The target is an AraC/XylS-type helix-turn-helix domain protein from an unclassified Mycobacterium. The binding site is a largely hydrophobic surface formed by several helices and their adjoining loops, and the binder is a nanobody.

Target sequence: MAAALAYTKEHLDSVTSEEVSRAVAVSERTLRRLFAETIGISWRTYLLHARMLRAMALLAGPEQSVQATATAVGFENLSSFTRCFSQFCGQTPSAYRARAREEL

Starting nanobody: QVQLQESGGGSVQAGGSLKLSCAASGRTFNIAAMGWFRQAPGQDREFVATISIVGTTDYADSVKGRFTISRDNAKNTGYLQMNSLKPEDTAVYYCAAALFVYSRDRSNYQYWGQGTQVTVSS

In silico complex, binder last:
Amino acid sequence: MAAALAYTKEHLDSVTSEEVSRAVAVSERTLRRLFAETIGISWRTYLLHARMLRAMALLAGPEQSVQATATAVGFENLSSFTRCFSQFCGQTPSAYRARAREEL
Amino acid sequence: QVQLQESGGGSVQAGGSLKLSCAASGRTFNIAAMGWFRQAPGQDREFVATISIVGTTDYADSVKGRFTISRDNAKNTGYLQMNSLKPEDTAVYYCAAALFVYSRDRSNYQYWGQGTQVTVSS
Repeated sequence: MAAALAYTKEHLDSVTSEEVSRAVAVSERTLRRLFAETIGISWRTYLLHARMLRAMALLAGPEQSVQATATAVGFENLSSFTRCFSQFCGQTPSAYRARAREEL
Repeated sequence: QVQLQESGGGSVQAGGSLKLSCAASGRTFNIAAMGWFRQAPGQDREFVATISIVGTTDYADSVKGRFTISRDNAKNTGYLQMNSLKPEDTAVYYCAAALFVYSRDRSNYQYWGQGTQVTVSS
């Protein structure tokens, strides 16, 4: 399980459950079962959660645009990223970035 | 799995104050929202307050100005400060956690505590 979480976090921008399964030498069915039993959420939910946390870190850093952040965490379009981020944080990516930059 | 444990409930007179706590444990991830819901006898569970991972808050109109929600992400603990309590605030208060969505909608909360009783006497 720890290896599956680590692999997922290292490859956030493009990773699939098939890639994780191969990397940790289990079937996709076994991976789904382990996530349900051990973590209590699906791998896809875990991936989205990890992407949002990475996006928060990138937006708080210097010189990172909202669109570049969306791409870096594996979103193909800005509107989908903005919706997911806003649902996760309760603020738009732009509002969050502006708030984080006030401490410069 | 995330386990939630409420504390701080009890009985107070109208105008009094209580502070509820909710400790999250188990395989915790950073939680998108920690919320409080309440259920009076014979009624549906209703939204009270929620706070996002970045501190954005939302309150039901009936408690706004009297209740303050907060969270300590390092301790995975949420708090509800309840001031100027009224008999209509009498209910079982439930802590809830939403892993992914900051929302006032209870269907977005995956994990729930067992509830703590708050009783406000006139």

All structures and binding outcomes here come from computation, not measurement. Residues are numbered sequentially along each chain, without an antibody numbering scheme.

At the start, the binder's CDR1 lies against target Ile39, Tyr46, His49, Leu53 and Phe88. CDR2 covers the area around target Met56, Cys89 and Gln91, while CDR3 reaches target Ile41, Leu48, Gln87 and Gly90.

## Mutant 1: N30M/L99E

The N30M/L99E variant is predicted to bind far worse than the starting design. Originally, Asn30 in CDR1 rests on target Leu53 and hydrogen-bonds through its backbone to target His49, while Leu99 in CDR3 meets target Ile41. The mutant cannot be placed reliably on the target. A charged glutamate beside isoleucine may be costly, but either change could be responsible. The starting design remains the current lead.

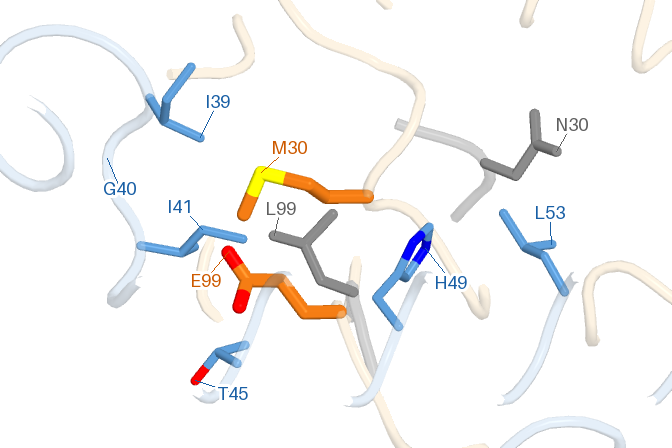
N30M/L99E laid onto the earlier pose near target Ile41, His49 and Leu53, with old side chains gray, new ones orange and target residues blue. Here and below, any dashes link polar atoms that lie close in one sampled model; the text follows the consensus of the predictions, so the two can differ.

## Mutant 2: F29M/N30Q

With F29M/N30Q, modelled binding is stronger than in the current lead. Phe29 in CDR1 lies against target Ile39, Tyr46 and His49, whereas Met29 contacts Ile41 and His49. Binder Gln30 keeps the contacts of the asparagine. Flexible methionine may follow this surface better than a rigid ring, although neither change is tested alone. Both are carried forward.

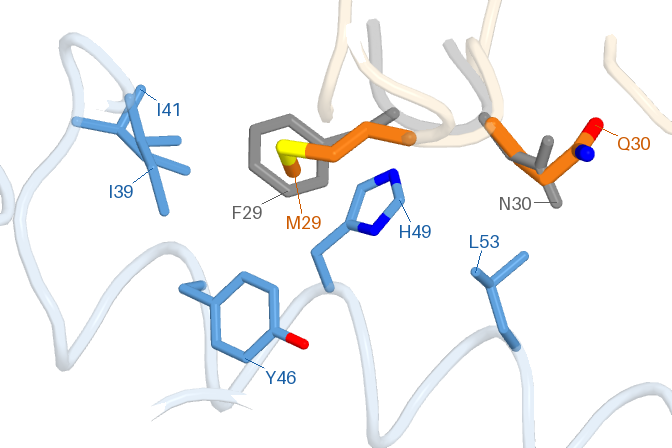
F29M/N30Q beside target Ile39, Ile41, Tyr46, His49 and Leu53.

## Mutant 3: T56M

In the T56M variant, predicted binding is far weaker than in the current lead. At this stage Thr56 in CDR2 only grazes target Cys89, Gly90 and Gln91, and with methionine no dependable pose emerges. Losing such light contacts hardly explains the drop, so the long side chain may lack room beside this loop. Threonine stays.

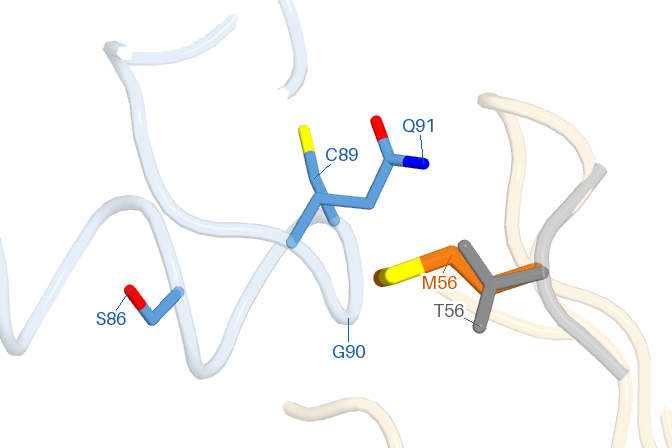
T56M laid onto the earlier pose, with target Ser86, Cys89, Gly90 and Gln91.

## Mutant 4: Q30E/G55P

There is reason to expect that Q30E/G55P makes binding much weaker. In the current lead, Gln30 contacts target His49 and Leu53, and Gly55 in CDR2 brushes target Arg99. The mutant's placement is uncertain. Glutamate brings charge near a leucine and proline restricts a flexible backbone, so either could do harm. Neither is kept.

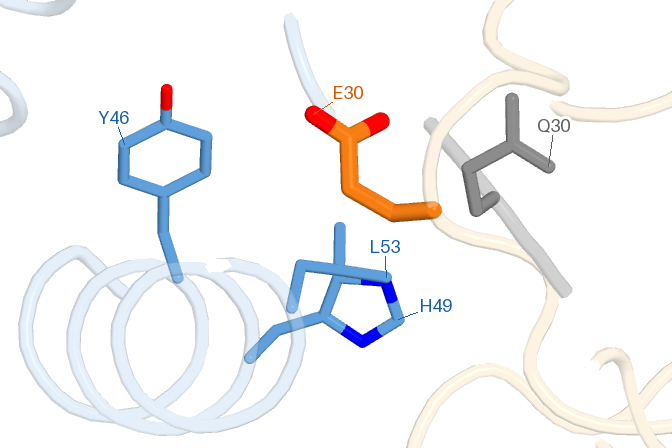
Q30E beside target Tyr46, His49 and Leu53.

## Mutant 5: V54A

The V54A variant is predicted to bind better than the current lead. Alanine at this CDR2 position gives up valine's contact with target Met56, but keeps the packing against target Cys89, Gln91 and Tyr96 and the backbone hydrogen bond to target Arg99. Nearby, binder Thr56 gains a hydrogen bond to the backbone of Cys89. The smaller residue may let the loop settle closer. V54A joins the current lead.

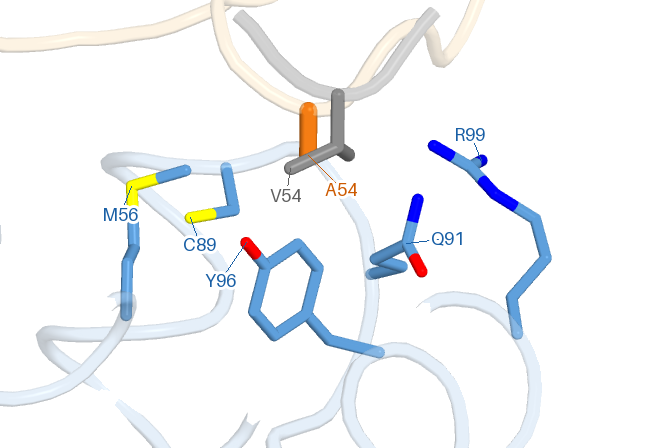
V54A among target Met56, Cys89, Gln91, Tyr96 and Arg99.

## Mutant 6: Y102S

With Y102S, the binder is computed to bind far more weakly than the current lead. Tyr102 in CDR3 lies on target Gly90 and forms a backbone-to-backbone hydrogen bond with target Gln87. Serine merely skims Gln87. Binder Thr56 also loses its bond to target Cys89, although binder Leu99 gains contact with target Ile41. Glycine leaves a flat surface for a ring, and that packing plausibly holds the backbone bond in place. Tyrosine stays.

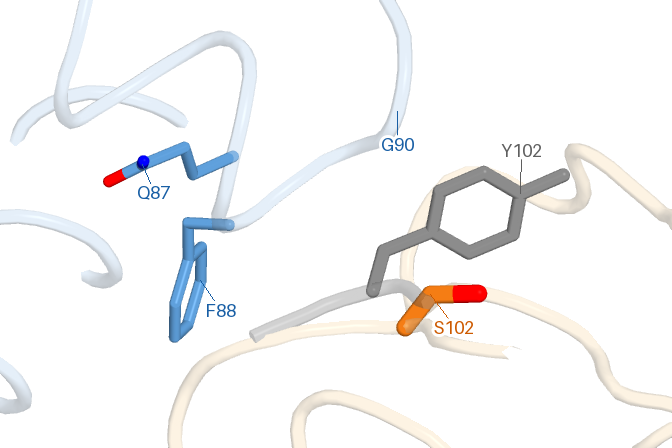
Y102S beside target Gln87, Phe88 and Gly90.

## Mutant 7: T56V

In the T56V variant, modelled binding is about as strong as in the current lead. Binder Thr56 now rests on target Gly90 and hydrogen-bonds to target Gln91 and the backbones of Cys89 and Gly90. Valine, similar in shape but without a hydroxyl, simply packs against Gly90 and Gln91. Fit therefore seems to matter more here than hydrogen bonding. The change is not adopted.

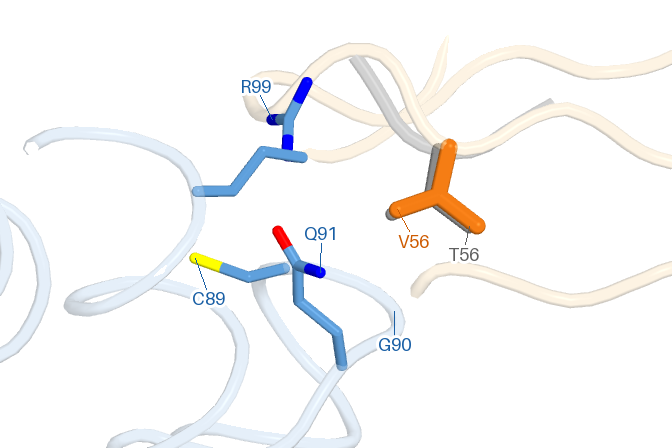
T56V beside target Cys89, Gly90, Gln91 and Arg99.

## Mutant 8: L99G

L99G is expected to weaken binding. In the current lead, Leu99 hydrogen-bonds through its backbone to target His49, whereas glycine makes only glancing contact with target His49 and Phe88. Binder Gln30 and Ile53 lose their packing against target Leu53 and Cys89 respectively, while binder Arg27 picks up target Ile39. Glycine may loosen CDR3 and shift the neighbouring loops. The change is discarded.

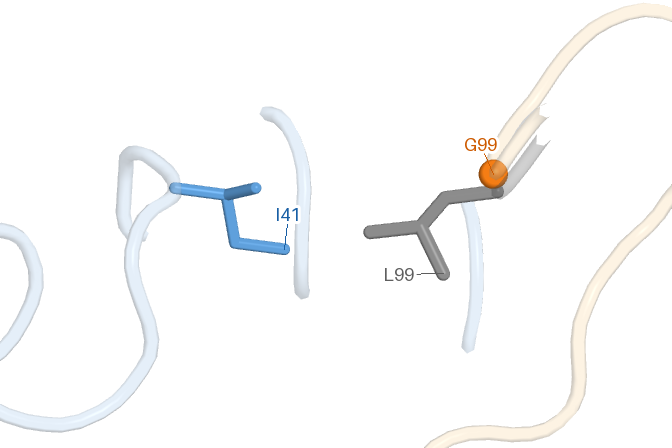
L99G beside target Ile41.

## Mutant 9: A33P/L99Y

The A33P/L99Y variant is predicted to bind better than the current lead. Binder Tyr99 packs against target Ile41 and His49, in place of leucine's backbone hydrogen bond. Its neighbour Phe100 gains contacts with target Met52, Cys84 and Phe88, although binder Gln30 and Ile53 lose theirs with target Leu53 and Cys89.

Position 33 in CDR1 has no lasting target contact as either alanine or proline. The tyrosine ring may help seat CDR3, but proline could contribute by stiffening the binder, so the credit cannot be divided. Both changes enter the current lead.

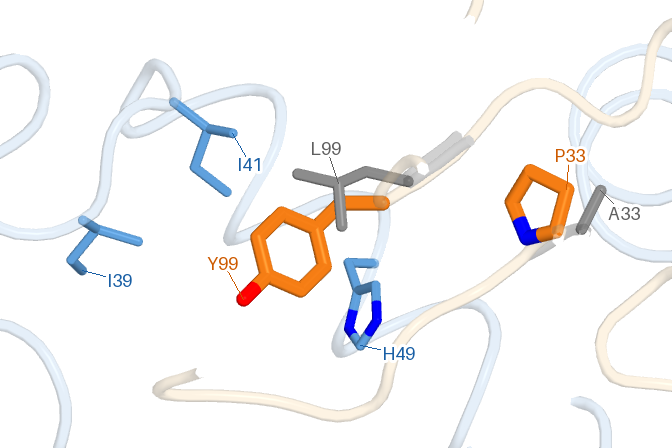
A33P/L99Y with target Ile39, Ile41 and His49.

## Mutant 10: T56S

With T56S, computed binding roughly matches the current lead. Serine preserves threonine's packing on target Gly90 and its hydrogen bonds to target Cys89 and Gln91, and adds a bond to the Gly90 backbone. Threonine's methyl group appears dispensable, and the extra bond brings no evident gain. The current lead is unchanged.

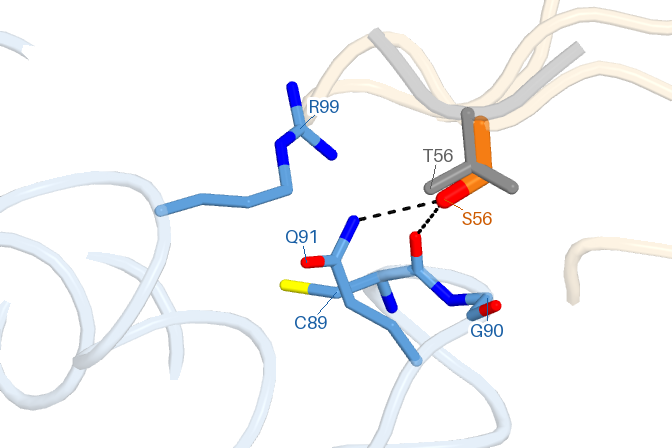
T56S beside target Cys89, Gly90, Gln91 and Arg99.

## Mutant 11: F100L/Y111P

In the F100L/Y111P variant, predicted binding is far weaker than in the current lead. Both changes lie in CDR3. Phe100 sits in a pocket of target Leu48, His49, Met52, Cys84 and Phe88, while Tyr111 lightly touches target Ile39, Gly40 and Ile41. The mutant yields no trustworthy complex. Leucine may underfill the pocket, and proline may distort the base of the loop. Both are dropped.

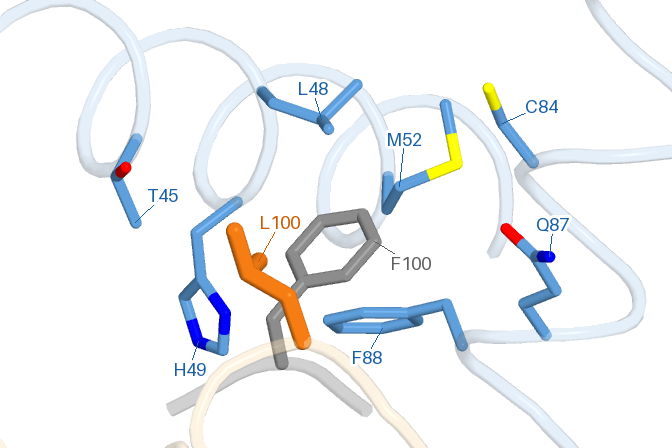
F100L among target Leu48, His49, Met52, Cys84 and Phe88.

## Mutant 12: I53F/F100L

There is reason to expect that I53F/F100L makes binding weaker than in the current lead. In CDR2, Phe53 keeps isoleucine's contact with target Met56 but trades target Phe88 for Leu53. Binder Leu100 touches target Thr45, Leu48 and His49, no longer reaching Met52, Cys84 or Phe88. Both positions thus let go of Phe88, a plausible cause that cannot be assigned to one change. Neither is kept.

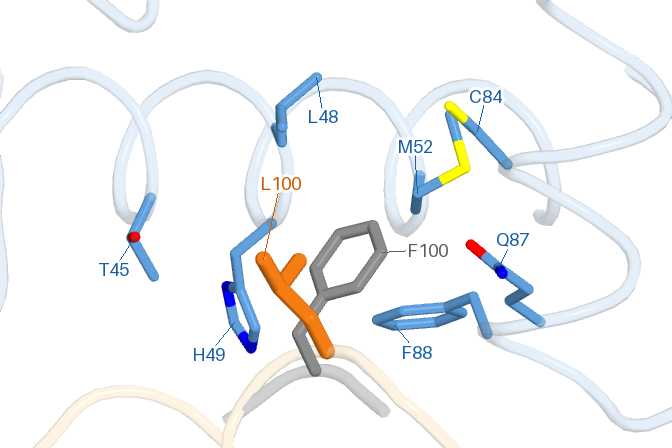
F100L with target Thr45, Leu48, His49, Met52, Cys84 and Phe88.

## Mutant 13: T56G

The T56G variant is predicted to bind worse than the current lead. Glycine loses threonine's contacts with target Cys89, Gly90 and Gln91, leaving only a faint touch on target Arg99. Together with the methionine, valine and serine results, this suggests that the position needs a side chain, but a small one. Threonine stays.

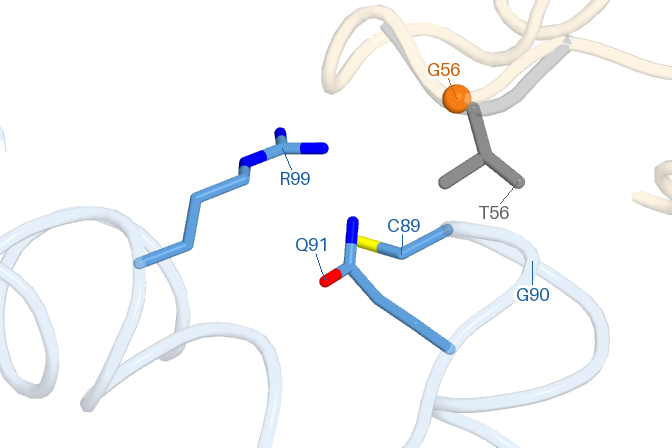
T56G beside target Cys89, Gly90, Gln91 and Arg99.

## Mutant 14: I53L/F100W

With I53L/F100W, modelled binding is weaker than in the current lead. Binder Leu53 still meets target Met56 and Phe88, Trp100 touches the same pocket residues as phenylalanine, and Gln30 regains target Leu53. The contacts do not explain the loss. Tryptophan's bulk or leucine's different branching may fit less comfortably, and the pair is set aside.

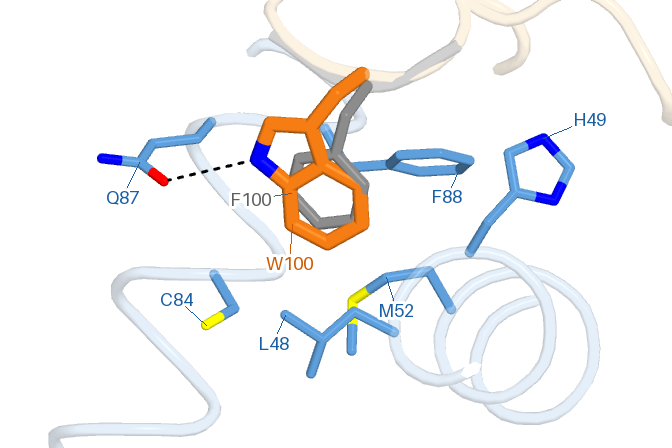
F100W among target Leu48, His49, Met52, Cys84 and Phe88.

## Mutant 15: A32P/F100A

In the A32P/F100A variant, computed binding is far weaker than in the current lead. Ala32 in CDR1 and Phe100 in CDR3 both lean on target Phe88 beforehand, and the mutant has no well-defined position on the target. Alanine would leave the hydrophobic pocket mostly empty, and proline could disturb CDR1, but their effects are not separated. Neither is carried forward.

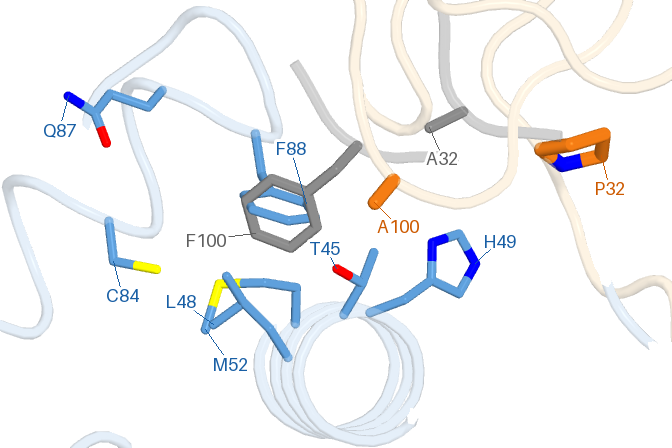
A32P/F100A with target Leu48, His49, Met52, Cys84 and Phe88.

## Mutant 16: Y102A

Y102A is expected to make binding much weaker. The current lead still has Tyr102 on target Gly90, with its backbone bonded to that of target Gln87. With alanine, no reliable complex is found. Since alanine could in principle make the same backbone bond, the tyrosine side chain is probably what secures this contact, and it is retained.

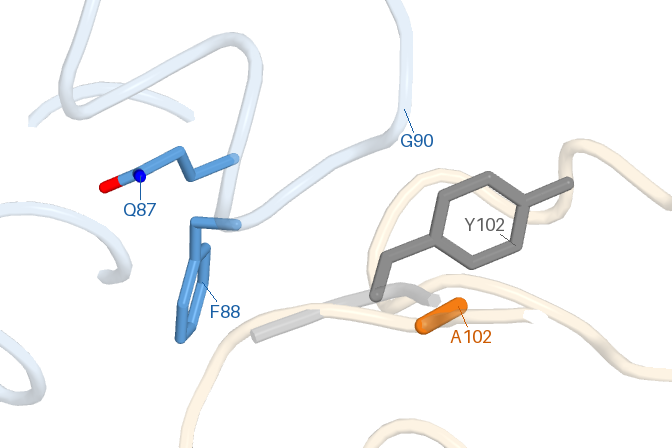
Y102A laid onto the earlier pose, with target Gln87, Phe88 and Gly90.

## Mutant 17: F100Y

The F100Y variant is predicted to bind about as well as the current lead. Tyrosine keeps phenylalanine's pocket contacts and adds a hydrogen bond to the backbone of target Cys84, while binder Ile53 regains target Cys89. The new bond may only repay the cost of removing water from the hydroxyl. Phenylalanine stays.

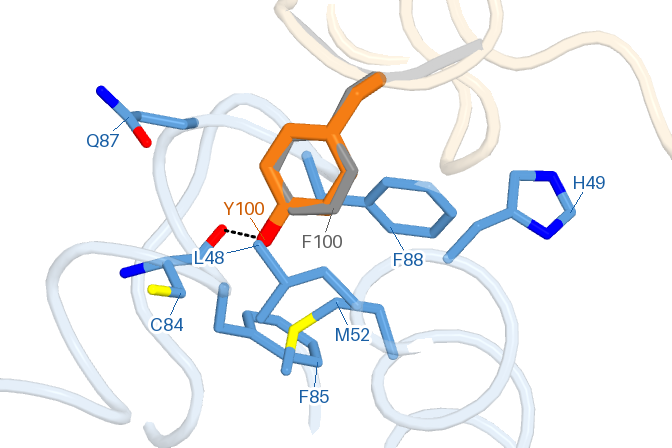
F100Y among target Leu48, His49, Met52, Cys84, Phe85 and Phe88.

## Mutant 18: Y102S

With Y102S, now in a binder carrying A33P/L99Y, modelled binding is again far weaker than in the current lead. Tyrosine engages target Gln87 and Gly90, whereas the serine mutant this time cannot be positioned with confidence. The added packing elsewhere in CDR3 apparently cannot make up for the missing ring, and the change is rejected.

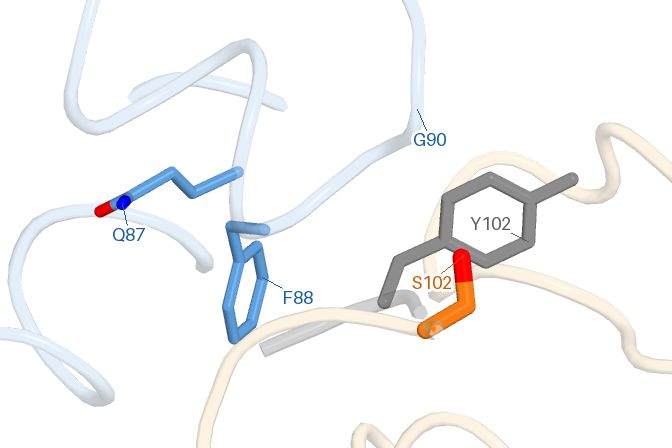
Y102S laid onto the earlier pose, with target Gln87, Phe88 and Gly90.

## The final design

The best design is mutant 9, which carries F29M/N30Q/A33P/V54A/L99Y. It is predicted to bind far better than the starting nanobody, and its interface is modelled with confidence.

Final sequence: QVQLQESGGGSVQAGGSLKLSCAASGRTMQIAPMGWFRQAPGQDREFVATISIAGTTDYADSVKGRFTISRDNAKNTGYLQMNSLKPEDTAVYYCAAAYFVYSRDRSNYQYWGQGTQVTVSS

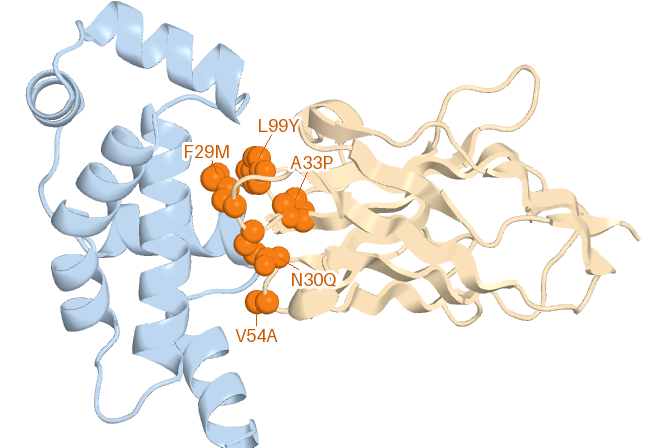
The whole final complex, with the target pale blue, the binder pale orange and side chains that differ from the start as orange spheres.

## What this target wants from a binder

The predictions favor aromatic side chains in CDR3. Binder position 100 suits phenylalanine or tyrosine, filling the pocket of target Leu48, His49, Met52, Cys84 and Phe88. Leucine, alanine and tryptophan there all appear in poorer designs, though always with a second change. The clearest evidence is for keeping binder Tyr102 over target Gly90, since serine or alanine alone sharply reduces predicted binding. Binder Tyr99, against target Ile41 and His49, is favored together with Pro33.

In CDR2, the predictions favor compact residues along target Cys89 to Gln91: alanine at binder position 54, and threonine, serine or valine at 56, avoiding glycine and methionine. Binder Ile53 is best left against target Met56 and Phe88, although its replacements are only tested in pairs. In CDR1, Met29 with Gln30 is the favored combination around target His49.

Glutamate at binder position 30 or 99 calls for caution, as each occurs in a double mutant with far weaker predicted binding. Extra hydrogen bonds at binder positions 56 and 100 bring no clear gain, so the predictions mainly reward uncharged side chains that match the size and shape of the site.